A nanobody against a Serratia DUF1883 domain-containing protein

Target, the Serratia DUF1883 domain-containing protein: MDFLHAQLHLKMGDVVEVHCDRPCTILLMDDAAFAGYTHGQPGRHHGGHCDELPARFTAPADGVWHVVIDAGQFNSALTHSINIYPVN

Starting nanobody: EVQLVESGGGLVQPGGSLRLSCAASGFTFSDYIMSWVRQAPGKGLEWVATIFQDESGKYYVDSVKGRFTISRDNAKKSLYLQMNSLRAEDTAVYYCARINTPDDGTNLSKVDVHRGQGTLVTVSS

Predicted starting complex, target first:
Amino acid sequence: MDFLHAQLHLKMGDVVEVHCDRPCTILLMDDAAFAGYTHGQPGRHHGGHCDELPARFTAPADGVWHVVIDAGQFNSALTHSINIYPVN
Amino acid sequence: EVQLVESGGGLVQPGGSLRLSCAASGFTFSDYIMSWVRQAPGKGLEWVATIFQDESGKYYVDSVKGRFTISRDNAKKSLYLQMNSLRAEDTAVYYCARINTPDDGTNLSKVDVHRGQGTLVTVSS
């Protein structure tokens, strides 16, 4: 399994801004979806292939959320960052 | 070095129970998401259950919900799977897996799933 991941603690309405140095797949998913994702199971997610960067997500609910970045063969050379803008 | 050693497999009749254990060493166990995966004869790997660093975060594949319980003891560096109401289709080699992304805020990490050598569960009348 070859992708990048961060586990975030968010409140509903927080904005997550994800930067990459190239277009890639950027996903936001809950614990249940992430648990399956790590082993190839389909699950609900937000996002997808992003040509326009940075990608922005609004947290749909309070809780733990997972950011996944997948640039395929470029994952180990990818420059990236996450910024969180609290709803308050 | 990271080591995961599964145990507790065996032969059991349908409707029976087994408790699998996974002993972890070489890393800070409490920082990591842990999973059980299984491989039935001639089949690919199937995710079974995941437990997050917060022990209340437990998730299961639909086919085992209500029958299997994942748990962890961070002090003993151990992961467990209680399997009840076992069925023939649960026959598989069960692997303990570490998801290599500790909970450390906005830092992105390459996911590396480390598995042990597995323990065989056979459910047969």

The site has two parts. The binder's CDR1, CDR2 and framework cover a largely helical stretch from target Asp31 to His39. CDR3 pairs its backbone with target Phe3 and His5 and reaches a strand surface bearing His80, Ile82 and Ile84. Numbering is sequential along each chain and follows no antibody scheme. All structures and binding outcomes here are computed, and none has been checked by experiment.

The first step changes binder leucine 108 to threonine and serine 109 to arginine in CDR3. Leu108 lies against target Leu4, His5, Ala6, Ile69, His80 and Ile82, while Ser109 pairs backbones with His5. Predicted binding is improved, and both changes carry forward. Thr108 covers less surface but hydrogen-bonds to target His80, and Arg109 keeps the pairing. The new bond may help, though neither change is tested alone.

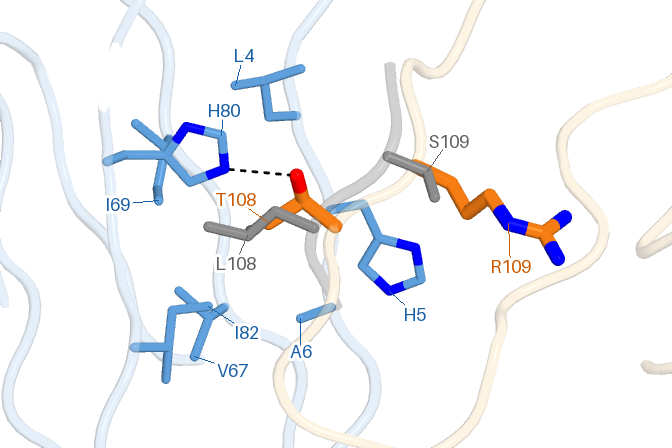
Leucine 108 to threonine and serine 109 to arginine near target His5 and His80, with old side chains gray, new ones orange and target residues blue. Dashes in these pictures mark polar contacts in a single prediction; some don't hold up in repeat predictions, and the text doesn't count them.

Next, binder arginine 109, which holds target His5 through its backbone, changes to leucine. Predicted binding is greatly reduced, and the nanobody cannot be placed reliably. A backbone bond does not explain this, but the position may prefer a polar side chain.

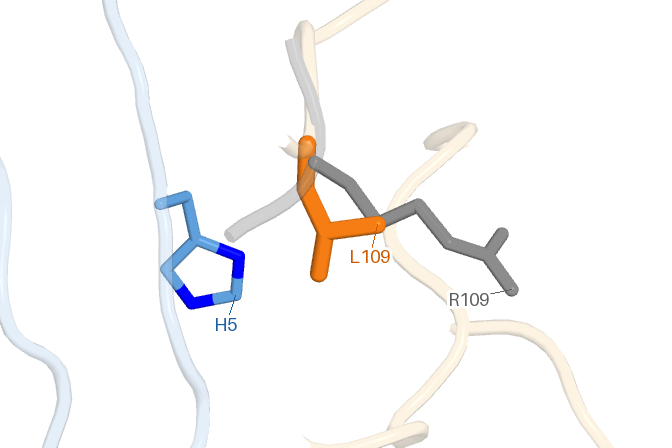
Arginine 109 to leucine beside target His5.

With Arg109 restored, the binder takes aspartate 104 to isoleucine and glycine 105 to alanine. Both original residues hydrogen-bond to target Gln7, the glycine backbone to backbone. The pair sharply reduces predicted binding and leaves no trustworthy model of the complex. Losing a polar partner or straining the turn could be responsible.

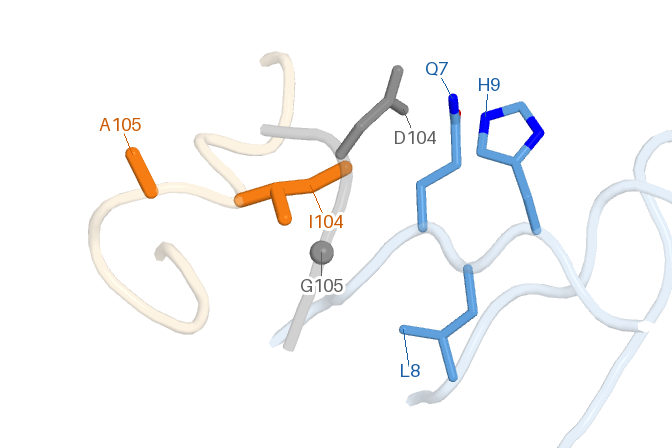
Aspartate 104 to isoleucine and glycine 105 to alanine, laid onto the earlier pose by target Gln7, Leu8 and His9.

In CDR2, changing glycine 57 to arginine replaces a residue with no consistent target contact. Predicted binding is greatly improved, making this the best design so far. Arg57 forms a salt bridge with target Asp31 and a hydrogen bond with Gln7. Its long, positive side chain probably spans a gap that glycine leaves open.

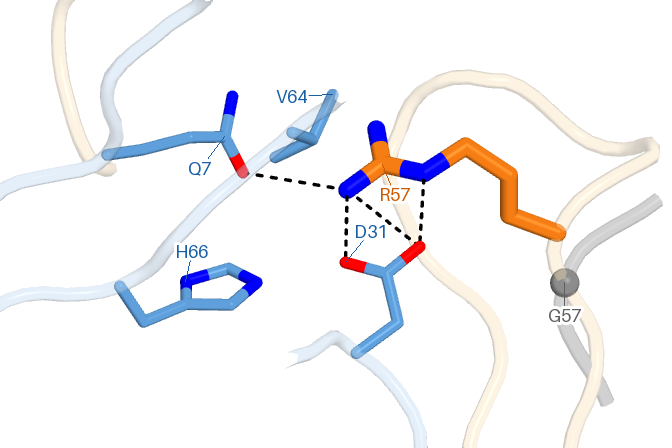
Glycine 57 to arginine near target Gln7 and Asp31.

The following step changes binder glycine 105 to aspartate and asparagine 107 to phenylalanine, where both only graze the target strand around Ala6. Predicted binding is much reduced. Phe107 settles against target Leu8 and Ile82, but binder Thr106 loses Ile82 and Ile84, and Asp105 finds no firm partner. The ring may displace its neighbor, or the added charge may be costly.

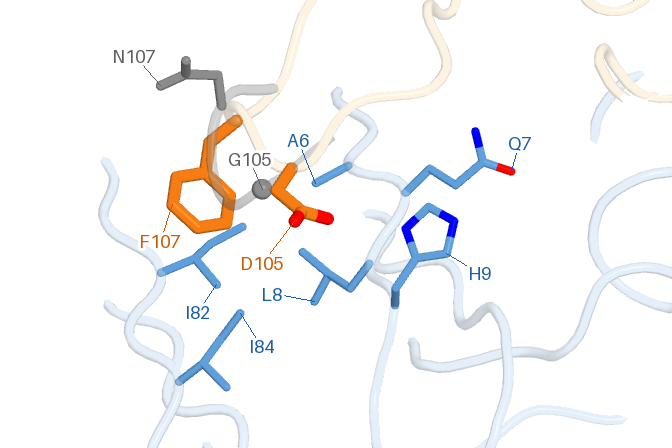
Glycine 105 to aspartate and asparagine 107 to phenylalanine near target Leu8, Ile82 and Ile84.

Binder asparagine 107, in light contact with target His5 and Ala6, then changes to arginine. Predicted binding is essentially unchanged, so asparagine stays. Arginine skims the same residues, apparently finding no use for its charge.

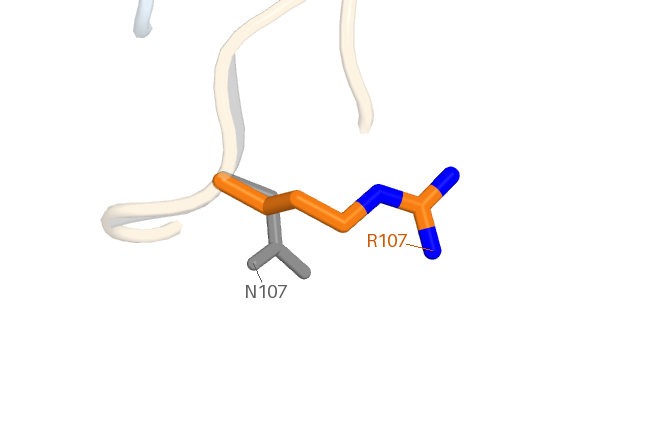
Asparagine 107 to arginine, with no target residue close enough to draw.

Changing asparagine 100 to arginine alters a CDR3 residue that hydrogen-bonds to target His5. This leaves predicted binding about the same, and Asn100 is retained. Arg100 makes no lasting contact, suggesting that the bond contributes little.

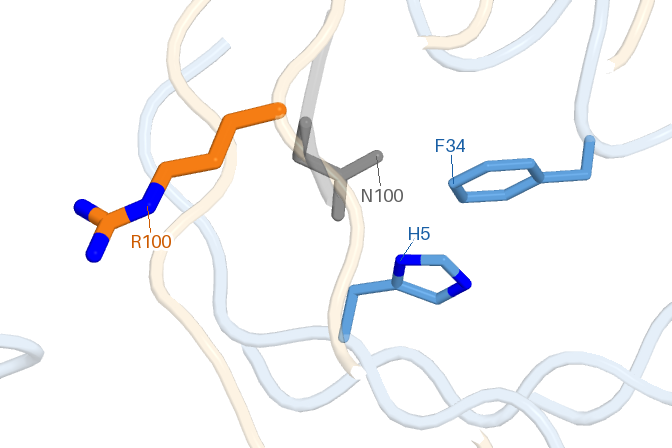
Asparagine 100 to arginine near target His5 and Phe34.

Two CDR2 changes come together, phenylalanine 52 to tyrosine and arginine 57 to phenylalanine. Phe52 rests on target Asp31, Phe34 and His66, while Arg57 engages Asp31 and Gln7. Predicted binding is heavily reduced, and the binder's placement becomes uncertain. Phenylalanine cannot form the salt bridge, a likely cost, and the tyrosine hydroxyl cannot be judged separately.

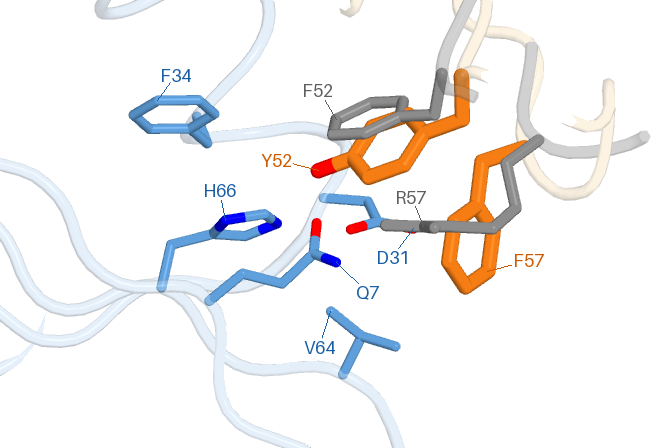
Phenylalanine 52 to tyrosine and arginine 57 to phenylalanine, laid onto the earlier pose by target Asp31, Phe34 and His66.

Back in CDR3, threonine 108 changes to tyrosine. The threonine touches target Leu4 and His5 and hydrogen-bonds to His80. A large reduction in predicted binding follows. Tyr108 still meets Leu4 and His80 but lacks the hydrogen bond, and binder Lys110 loses its salt bridge to target Asp2. The ring is probably too bulky to leave the loop seated.

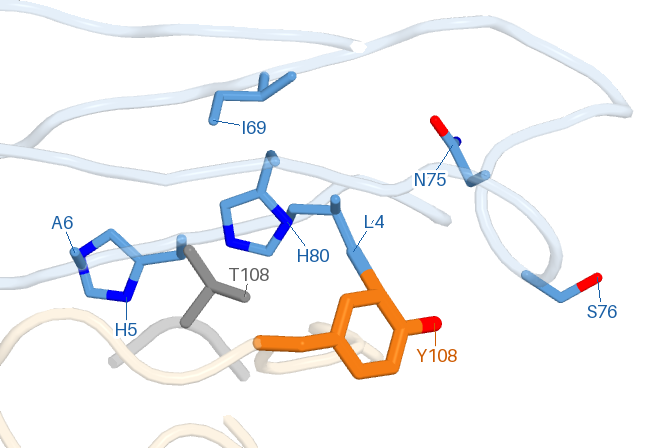
Threonine 108 to tyrosine among target Leu4, His5 and His80.

The next step changes binder proline 102 to glycine and glycine 105 to serine. Pro102 leans on target His5 and Gln7, while Gly105 now only brushes Ala6 through Leu8. Predicted binding is improved, and both changes join the best design so far. The Gly102 backbone bonds to target His5, binder Asp103 and Ser105 pair backbones with Gln7, and binder Thr101 reaches Phe34. Removing proline's constraint may let the loop follow the strand, though serine could share the credit.

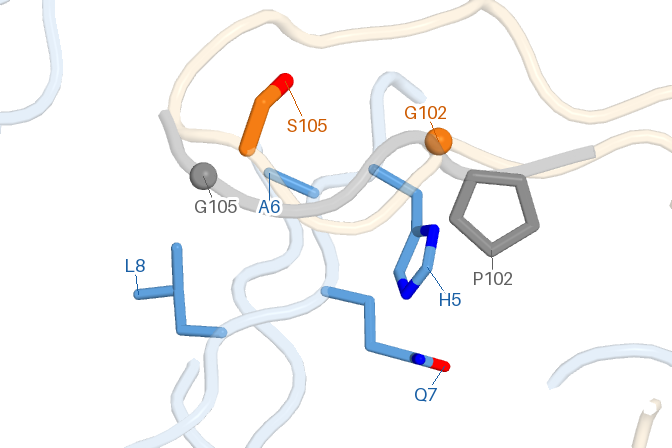
Proline 102 to glycine and glycine 105 to serine along target His5 to Leu8.

On this design, binder arginine 57, salt-bridged to target Asp31, changes to glycine. Predicted binding is greatly reduced. The bridge disappears, as does the hydrogen bond from binder Tyr59 to Asp31, so arginine seems to support a small polar network.

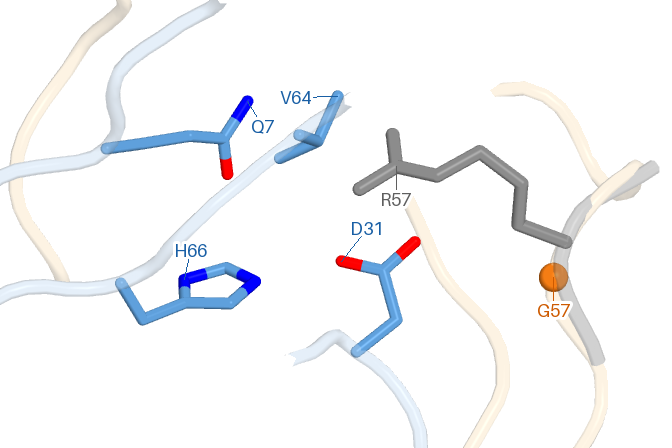
Arginine 57 to glycine near target Asp31 and His66.

With Arg57 back, binder glycine 102 changes to tyrosine and threonine 106 to isoleucine. Gly102 bonds to target His5, and Thr106 sits on Ile82 and Ile84. Here predicted binding is reduced. Ile106 keeps both partners, but Tyr102 makes only glancing contact, and binder Asp103 trades its backbone pairing with target Gln7 for other contacts. Poorer alignment along the strand is a plausible cause.

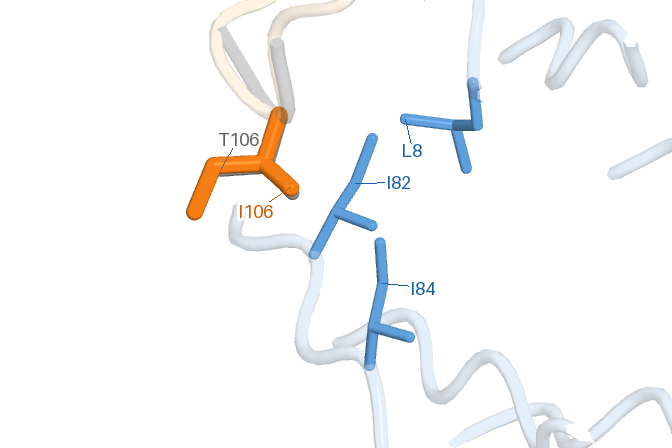
Threonine 106 to isoleucine beside target Leu8, Ile82 and Ile84.

Another step combines binder arginine 57 to asparagine with valine 111 to leucine. Arg57 bridges to target Asp31, while Val111 pairs backbones with Phe3 and touches Phe3 and His5. Predicted binding is strongly reduced. Leu111 adds contact with target Phe34 and Thr38, but Asn57 offers Asp31 only a neutral hydrogen bond, and binder Tyr59 loses its own. The missing charge is the likelier cause, although leucine may contribute.

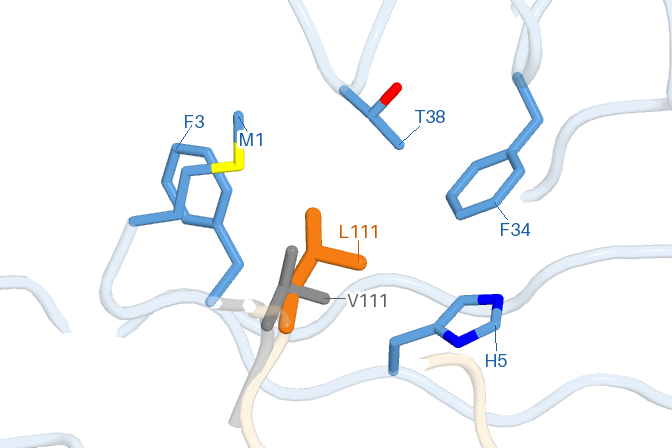
Valine 111 to leucine among target Phe3, His5, Phe34 and Thr38.

Near the end of CDR3, valine 113, which scarcely reaches target Met1, Thr38 and His39, changes to proline. The result is a steep reduction in predicted binding. Pro113 holds no stable contact, and binder Thr101 loses its packing against target His5 and Phe34, despite new hydrogen bonds nearby. Proline may reshape the loop from its base.

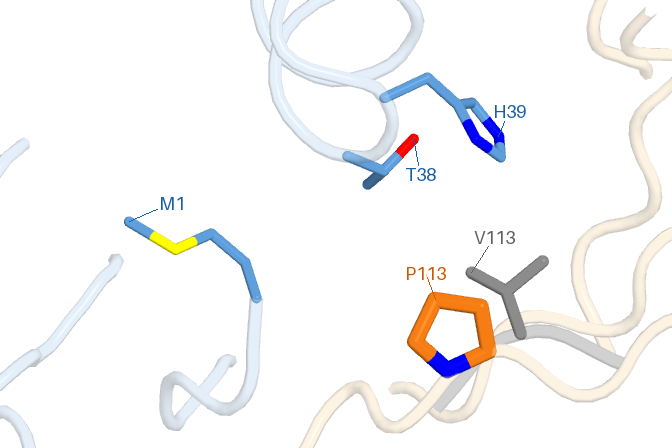
Valine 113 to proline near target Met1, Thr38 and His39.

The binder next takes arginine 57 to serine and threonine 106 to tryptophan. Arg57 pairs with target Asp31, and Thr106 covers Ile82 and Ile84. Predicted binding is greatly reduced. Ser57 hardly reaches Asp31, Trp106 exchanges Ile82 for Leu8, and binder Ser105 loses its backbone bond to target Gln7. Both lost charge and added bulk could matter.

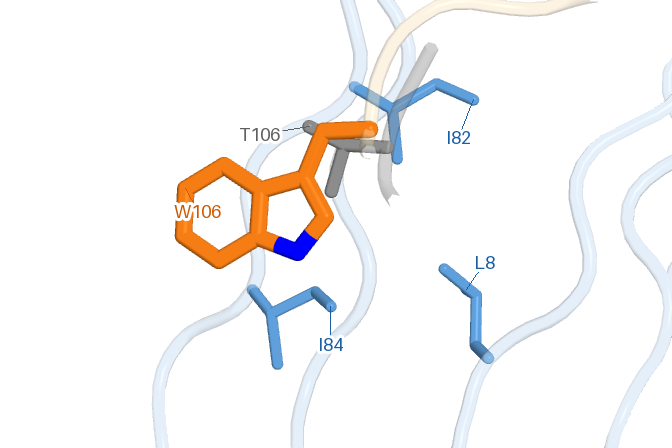
Threonine 106 to tryptophan beside target Leu8, Ile82 and Ile84.

Within CDR3, isoleucine 99 changes to proline and glycine 102 to proline. Ile99 lies against target Thr38 and His39, and Gly102 bonds to His5. Together they reduce predicted binding by a wide margin. Pro99 keeps its neighbors, but Pro102 loses contact, and binder Asp104 and Ser105 lose their bonds to target Gln7. The stiffened loop probably follows the strand less well.

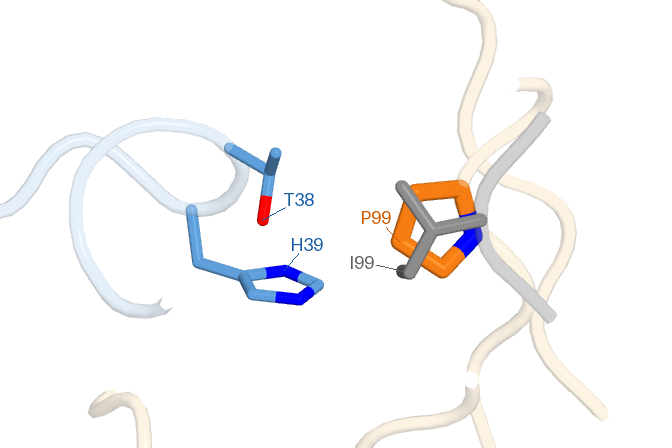
Isoleucine 99 to proline beside target Thr38 and His39.

Changing binder isoleucine 99 to leucine moves the branch point of the side chain touching target Thr38 and His39. Predicted binding is effectively unchanged, and isoleucine stays. Leu99 retains only Thr38, so this position's contact with His39 appears dispensable.

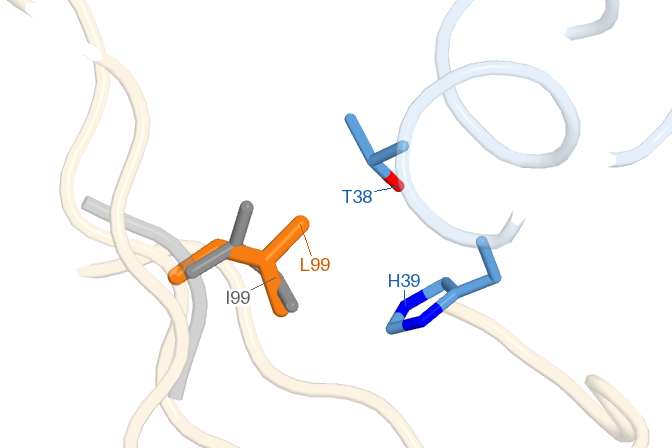
Isoleucine 99 to leucine beside target Thr38 and His39.

The best design overall differs from the start by Arg57, Gly102, Ser105, Thr108 and Arg109, and its predicted binding is greatly improved, with a confidently modelled interface.

Its sequence: EVQLVESGGGLVQPGGSLRLSCAASGFTFSDYIMSWVRQAPGKGLEWVATIFQDESRKYYVDSVKGRFTISRDNAKKSLYLQMNSLRAEDTAVYYCARINTGDDSTNTRKVDVHRGQGTLVTVSS

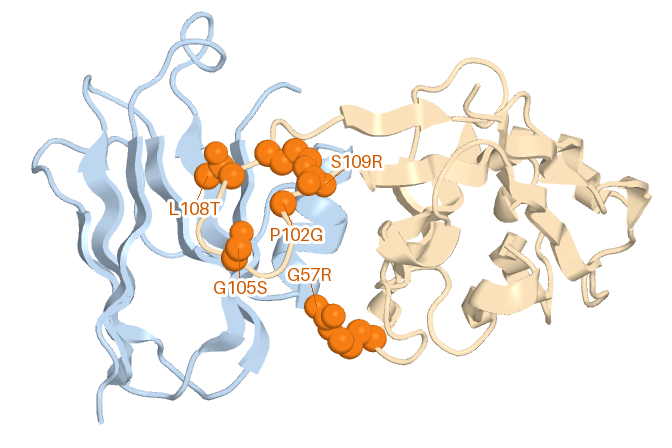
The whole final complex, target pale blue and binder pale orange, with side chains that differ from the start as orange spheres.

The predictions favor a binder that covers the target's helical face while laying CDR3 along its strand. The clearest preference is for arginine at binder position 57, opposite target Asp31. Binder Trp47, Phe52 and Tyr59 supply aromatic packing on that face, and Lys110 pairs with target Asp2, though none is tested alone. In CDR3, the models favor Gly102 with Ser105, a modest side chain at 106, the small hydrogen-bonding Thr108 and a polar residue such as arginine at 109, with backbone bonds to target Phe3, His5 and Gln7 intact. Leucine at 99 and arginine at 100 or 107 are tolerated without gain. The predictions argue against losing Arg57 and against tyrosine at 108, leucine at 109 or proline at 113. On the weaker evidence of paired changes, they also discourage replacing Asp104 or adding prolines or large rings from 99 to 107.